# Designing a minibinder against a cyanobacterial DUF433 protein

The target was a DUF433 domain-containing protein from Cyanophyceae.

Target sequence: MNAKLVESLVQAIESLPPEDYALFQEQLATRSVQKTPGVCGGHARIRSTRIPIWTLISLQHQGADDNELLHNFPGLTPSDLTVARAYYASHAEEIDSAIADIHDSEVPGEEEKTSQILTITQN

Starting binder sequence: GSSEEENRKFRRLYILVIKGYQEYAESGDLTEEEVIEKVIEKIREEIGSIDPKMEKKARKIVKILFD

The predicted pose of the binder on its target:
């Protein structure tokens, strides 16, 4: 750990004029989400991790809170979860489509006539 | 089971699939099929058993992650 370096960086960032601080924030956000062919199917992922944003959003939709996510993915930080939610807010169609592809592959297309059957899960 | 129990099982499934993918795909030494089999093995070790529906979903997720 290089605490002196970290402190120097913080002081430099705090000294930025408003327009440069906005540019810094924009550039940092750009690096906080990556898409790479052949990694996570090219889906948006957190930084350079193999954790897709669609997974984090799907788990949240299923009831996971931030503590459950951070516990299960120790390479994530609270800032990463904020980034995932912000990305989703501005790319909802992209992320919803990725989640739907997973959901459709598991859930059959017979929605109406099988609703009662969905409550019977023996087999 | 209950809807709460089923939701918890699927959350655990997603988590275990992604963690396995991170672990087994990172080196680049394993094929998609080898990663799938290791992920399924890890899930069975962690949650005891995996029904056919959960296994099919796990395999599908890994395949999508290799696209």
């Amino acid at each position: 750990m290089n605490a002196k370096l970290v402190e120097s960086l913080v002081q430099a960032i705090e000294s930025l004029p408003p327009e440069d601080y906005a540019l810094f924030q924009e550039q940092l956000a750009t690096r906080s989400v990556q898409k790479t062919p052949g990694v996570c199917g090219g889906h948006a992922r957190i930084r350079s991790t193999r954790i897709p944003i669609w997974t984090l959003i799907s788990l949240q939709h299923q009831g996971a809170d931030d503590n459950e996510l951070l516990h299960n993915f120790p390479g994530l930080t609270p800032s990463d979860l904020t980034v995932a939610r912000a990305y989703y807010a501005s790319h909802a169609e992209e992320i919803d489509s990725a989640i739907a592809d997973i959901h459709d592959s598991e859930v059959p297309g017979e929605e109406e006539k099988t609703s009662q059957i969905l409550t019977i899960t023996q087999n | 089971g209950s809807s709460e129990e089923e939701n918890r099982k699927f959350r655990r499934l997603y988590i275990l699939v992604i963690k396995g993918y991170q672990e087994y795909a990172e080196s680049g030494d394993l094929t998609e099929e080898e990663v799938i089999e290791k992920v399924i093995e890890k899930i069975r070790e962690e949650i005891g058993s995996i029904d056919p529906k959960m296994e099919k979903k796990a395999r599908k997720i890994v395949k999508i992650l290799f696209d």

Nothing was measured in a lab, and every structure and outcome here is a computer prediction.

## The first helix and the C-terminus

The first candidate put arginine in place of Lys19, a residue in the binder's first helix that packed against the target's Phe73 and hydrogen-bonded to the backbone of its Asn72. The predicted affinity conferred by this swap roughly equalled that of the running best, so the starting design stayed. Arginine kept the Phe73 contact but lost the hydrogen bond. A long, positively charged side chain may have mattered more here than that particular bond.

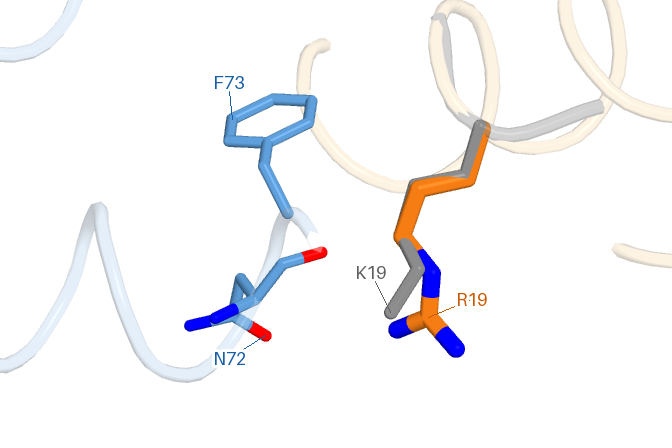
Arginine (orange) in place of Lys19 (gray) beside the target's Asn72 and Phe73 (blue), with the old binder laid onto the new pose. Each close-up shows one of several predicted models, with close polar atoms joined by dashes; some don't hold up in repeat predictions, and the text doesn't count them.

Next came glutamate in place of Tyr21. The tyrosine packed against the target's Cys40 and Arg50, hydrogen-bonding to the backbone of the former and to the latter as well. With the running best as the baseline, the swap lowered predicted affinity for the target. Glutamate formed a salt bridge with Arg50, but it lost Cys40 and the binder shifted. One charge pair apparently could not replace a ring that reached both residues.

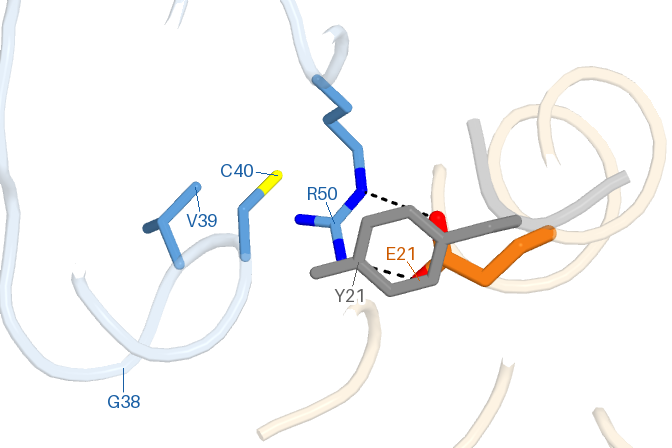
Glutamate in place of Tyr21, with the target's Cys40 and Arg50.

Glutamine was then tried in place of Asp67, the binder's C-terminal residue, which only grazed the target's Gly38 and Gly41. With glutamine in place, the binder was predicted to outperform the running best, and the swap was carried forward. Glutamine grazed the same two glycines, so the contacts did not explain the gain. Removing a negative charge may have helped.

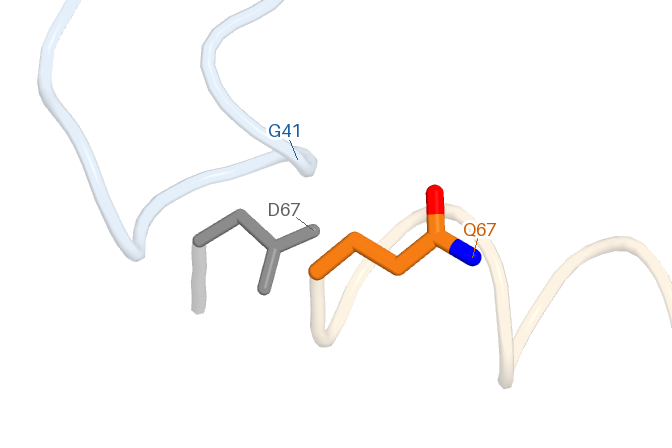
Glutamine in place of Asp67, near the target's Gly41.

Another candidate put valine in place of Tyr21, the ring that spanned the target's Cys40 and Arg50. The predicted affinity conferred by valine trailed that of the running best by a wide margin. Valine made no lasting contact with the target, and the binder shifted. This short, nonpolar side chain probably lacked both reach and a polar tip, whereas glutamate had at least held on to Arg50.

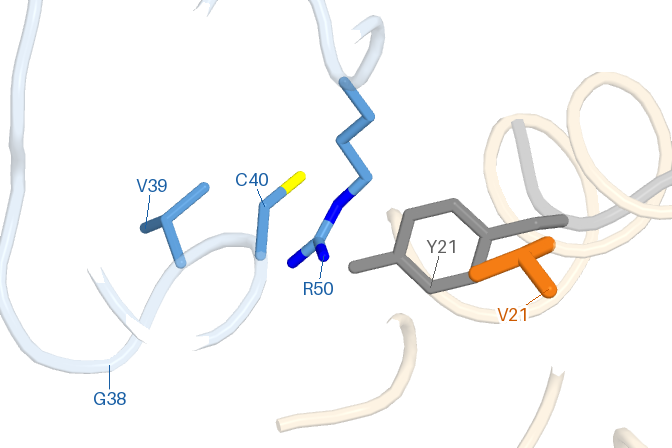
Valine in place of Tyr21, with the target's Cys40 and Arg50.

Near the start of the first helix, glutamate went in place of Asn7, which packed against the target's Gln62. Against the baseline of the running best, this lowered predicted affinity. Glutamate hardly reached Gln62, and the binder's Arg11 lost its contact with the target's Gly63. The small, neutral amide seemed to suit this edge better than a longer, charged group.

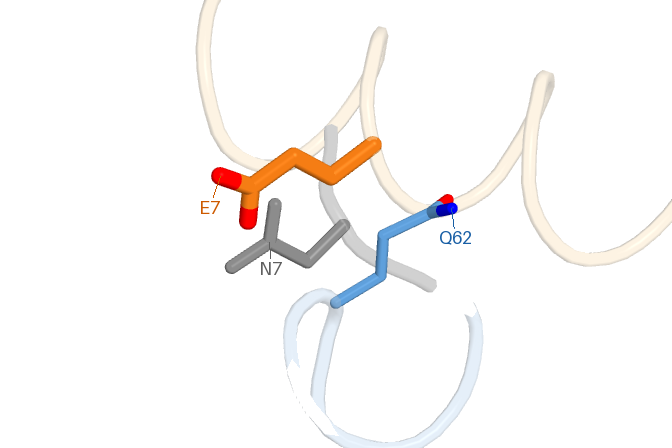
Glutamate in place of Asn7, beside the target's Gln62.

Two swaps then came together: leucine in place of Ala25 and lysine in place of Glu26. Both original residues only brushed the target's Arg50. With the pair in place, the binder was predicted to underperform the running best. Leucine packed against Arg50, while lysine had no stable contact. Turning a negative charge positive near an arginine may have outweighed the added packing, but neither swap was tested alone.

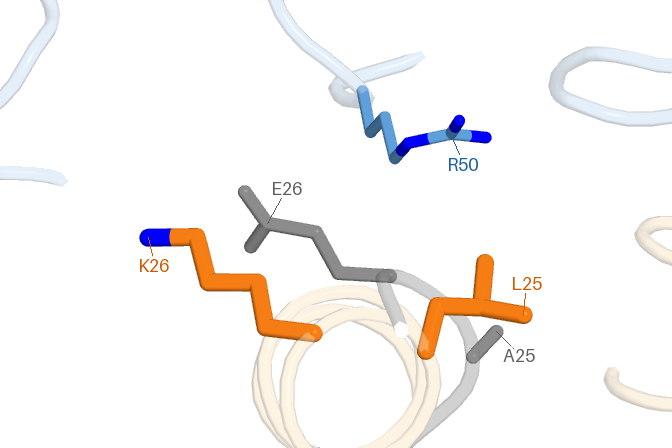
Leucine in place of Ala25 and lysine in place of Glu26, near the target's Arg50.

## Facing the target's Asp101, Ile102 and His103

The following candidate combined leucine in place of Phe10 with isoleucine in place of Lys57, in the third helix. In the running best, Phe10 made only glancing contact with the target's Gln62, while Lys57 packed against the target's Ile102 and hydrogen-bonded to its backbone. The predicted affinity conferred by the pair exceeded that of the running best, and both swaps were kept.

Leucine packed against the target's Gln62 and His103, and isoleucine against its Ile102 and His103. The binder shifted: its Tyr14 gained a hydrogen bond to the target's Ser58 and packing on Gln62, although its Tyr21 lost Cys40. Two aliphatic side chains meeting at His103 may have seated the helices better, but the credit could not be divided between them.

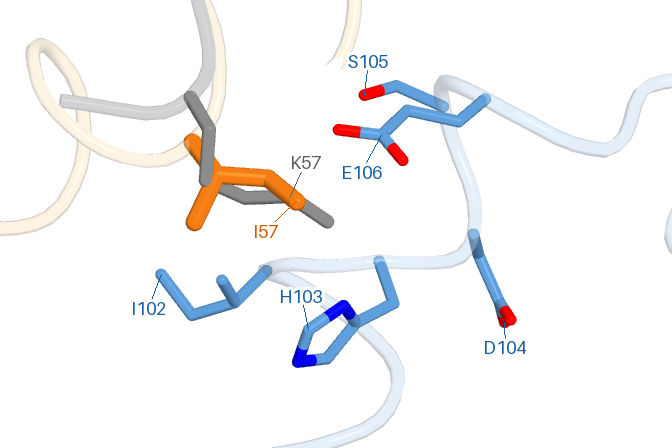
Isoleucine in place of Lys57, with the target's Ile102, His103 and neighboring residues.

Arginine was next put in place of both Lys60 and Lys63. Lys60 hydrogen-bonded to the backbone of the target's Asp101 and packed against its Ile102, whereas Lys63 had no regular partner on the target. Relative to the running best, the pair lowered predicted affinity, and it was dropped. Arg60 kept the lysine's contacts and Arg63 added none, but the binder's Tyr14 lost its hold on the target's Ser58 and Gln62. A bulkier charged group may have altered how the helices sat.

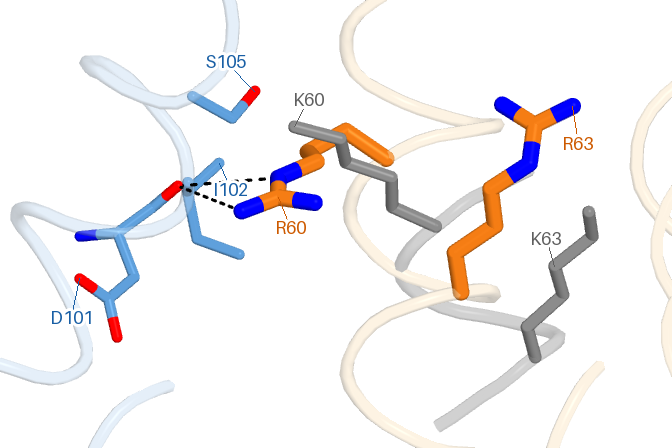
Arginine in place of Lys60 and Lys63, near the target's Asp101 and Ile102.

## The patch around the target's Phe73

One candidate paired methionine in place of Ile18, which packed against the target's Phe73, with arginine in place of Lys60, the partner of the target's Asp101 and Ile102. With these swaps in place, the binder was predicted to fall short of the running best. Methionine reached the target's Pro52 and Thr55 as well as Phe73. However, Arg60 lacked the hydrogen bond to Asp101, and the binder's Lys19 lost its bond to the target's Asn72. Those losses may have outweighed the extra packing, and methionine's own effect remained unknown.

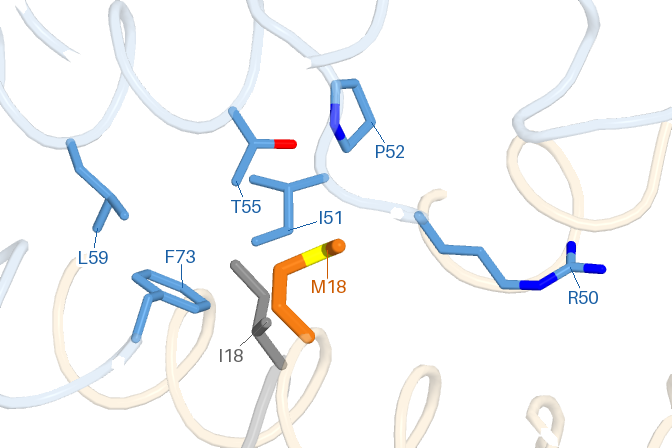
Methionine in place of Ile18, with the target's Pro52, Thr55 and Phe73.

Glutamate then went in place of Lys19, which lay against the target's Phe73 and bonded to the backbone of its Asn72. The predicted affinity conferred by this charge reversal fell far below that of the running best. Glutamate lost Phe73 and scarcely touched Asn72. Arginine had been tolerated without the hydrogen bond, so the likelier causes were the lost packing and a negative charge facing a backbone carbonyl, with the target's acidic Glu68 also in the vicinity.

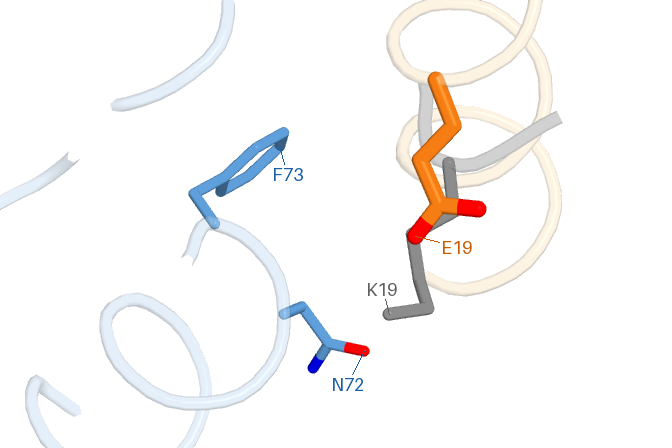
Glutamate in place of Lys19, beside the target's Asn72 and Phe73.

Threonine was tried in place of Ile18, whose partner was the target's Phe73. With the running best as the baseline, the swap kept predicted affinity about level, and it was not adopted. Threonine still packed against Phe73. Like isoleucine it branches at the beta carbon, and that compact shape may have been enough despite the polar hydroxyl.

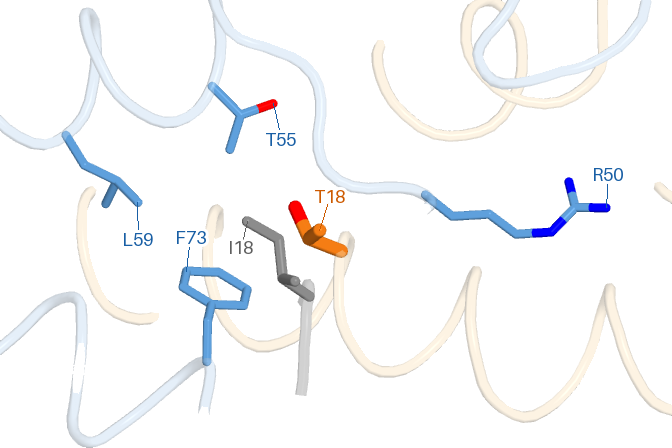
Threonine in place of Ile18, with the target's Thr55, Leu59 and Phe73.

Threonine in place of Ile18 was then combined with arginine in place of Lys19. Both original residues touched the target's Phe73, and the lysine also bonded to its Asn72. With both swaps in place, the binder was predicted roughly to match the running best, which stayed unchanged. Both new residues packed against Phe73, and threonine also reached the target's Thr55. Arg19 lacked the bond to Asn72, but the binder's Arg12 gained one, perhaps compensating.

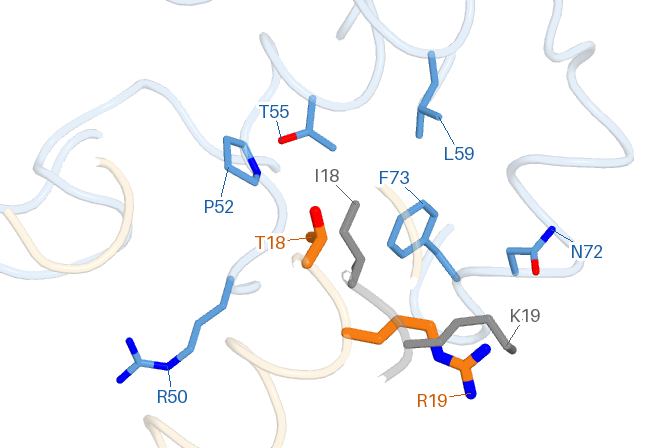
Threonine in place of Ile18 and arginine in place of Lys19, with the target's Thr55, Asn72 and Phe73.

## The third helix and the middle of the first

Arginine in place of Lys60 was also tested alone, at the position that bonded to the backbone of the target's Asp101 and packed against its Ile102. The predicted affinity conferred by this swap trailed that of the running best. Arginine kept both contacts, yet the binder's Leu10, Tyr14 and Ile15 lost their packing on the target's His103, Gln62 and Glu68, respectively. The cost may have been indirect, though similar losses appeared with unrelated swaps. This swap could by itself have accounted for the decline in both earlier pairs that contained it.

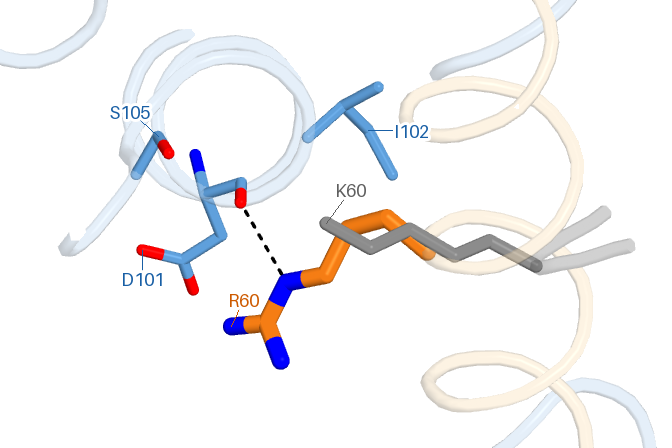
Arginine in place of Lys60, beside the target's Asp101 and Ile102.

One helical turn along, lysine went in place of Ile64, which packed against the target's Cys40. Taking the running best as the baseline, the swap raised predicted affinity, and it was carried forward. Lysine packed against the target's His43, Trp54, Ala98 and Ile102 and formed a salt bridge with its Asp101. The binder's Tyr21 also regained Cys40. Lysine probably suited this site because its hydrocarbon stem could lie along nonpolar surfaces while its charged tip reached an acid.

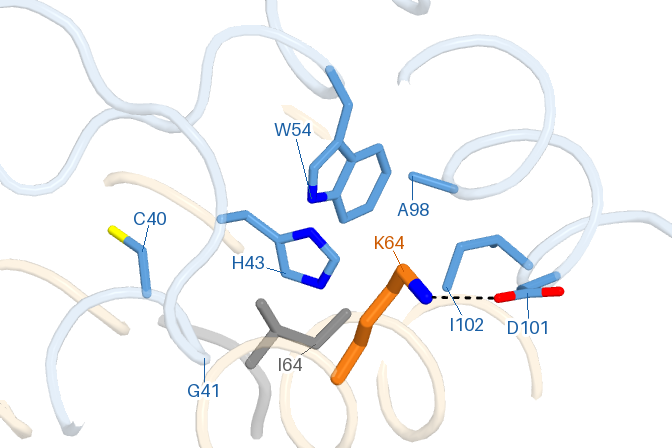
Lysine in place of Ile64, with the target's Cys40, His43, Trp54, Ala98, Asp101 and Ile102.

Arginine was then put in place of Ile57, which now packed against the target's His103. With arginine in place, the binder was predicted to underperform the running best. The new side chain only skimmed the target's Ile102 and His103, and the binder's Tyr14 lost contact with the target's Thr55, Ser58 and Gln62. A compact, nonpolar residue seemed to fit against His103 better than a long, charged one.

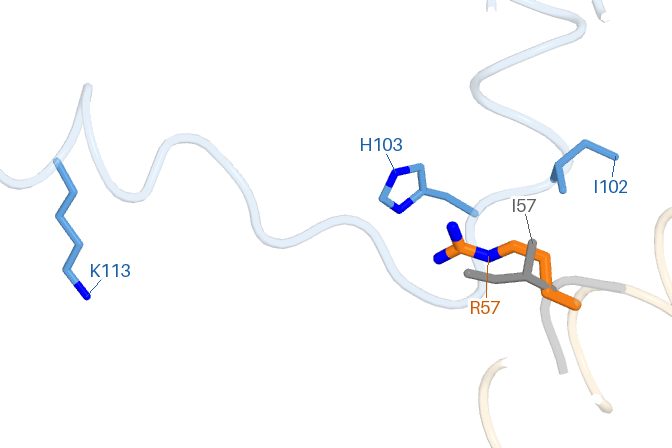
Arginine in place of Ile57, near the target's Ile102 and His103.

Histidine was tried in place of Ile18, which by then packed against the target's Thr55 and Phe73. The predicted affinity conferred by histidine was below that of the running best. It kept both contacts and added a hydrogen bond to Thr55, but the binder's Tyr14 lost packing on the target's Thr55 and Gln62, and its Lys19 lost the bond to Asn72. Since polar threonine had been tolerated, the ring's shape was a likelier problem than polarity alone.

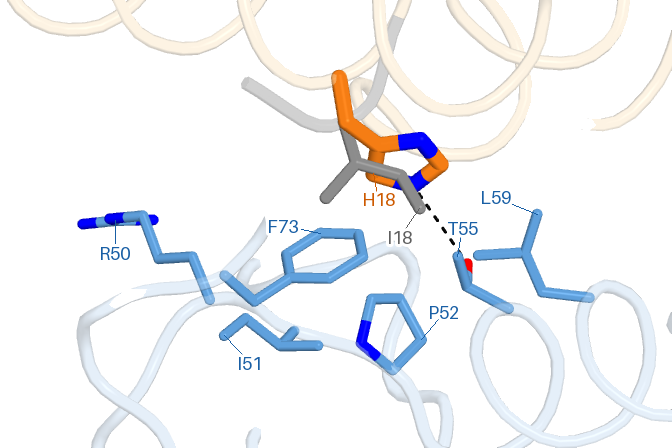
Histidine in place of Ile18, with the target's Thr55, Phe73 and nearby residues.

## What the target wants from a binder

The best design overall carried leucine in place of Phe10, isoleucine in place of Lys57, lysine in place of Ile64 and glutamine in place of Asp67. It was predicted to bind far better than the starting design, and its interface was modelled with confidence.

Best binder sequence: GSSEEENRKLRRLYILVIKGYQEYAESGDLTEEEVIEKVIEKIREEIGSIDPKMEKIARKIVKKLFQ

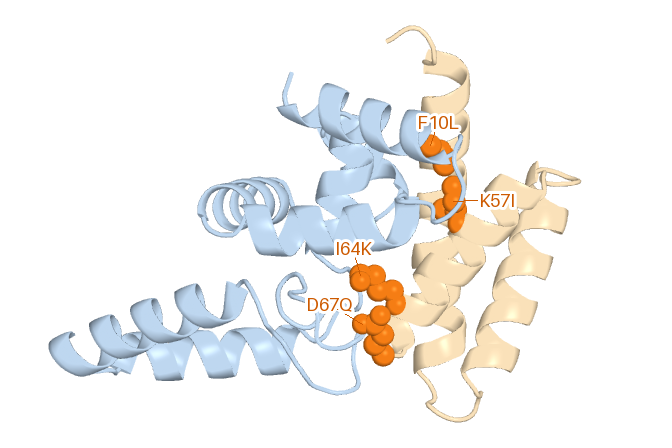
The whole final complex, with the target in pale blue, the binder in pale orange and the side chains that differ from the start as orange spheres.

The predictions favored an interface carried by the binder's first and third helices. In the first, Arg11 formed a salt bridge with the target's Glu68, Tyr14 lay across the target's Trp54, Leu59 and Gln62 while bonding to Ser58 and His103, and Ile15 packed against the target's Leu59, Asn72 and Phe73. These three were never swapped, so only their contacts spoke for them. Among the tested binder positions, the predictions favored asparagine at 7, a compact branched residue at 18, lysine or arginine at 19, and tyrosine at 21 to span the target's Cys40 and Arg50.

Aliphatic residues at binder positions 10 and 57 were favored as a pair. In the third helix, the predictions preferred lysine at 60 for the target's backbone around Asp101, and lysine at 64 to combine packing with a salt bridge to that aspartate. Ile61 and Leu65, both untested, added packing, and neutral glutamine was preferred to aspartate at the C-terminus.

The predictions disfavored glutamate at binder positions 7, 19 and 21, valine at 21, histidine at 18, arginine at 57 or 60, and leucine at 25 combined with lysine at 26. A new salt bridge or hydrogen bond did not guarantee a predicted gain when existing contacts were lost along the way.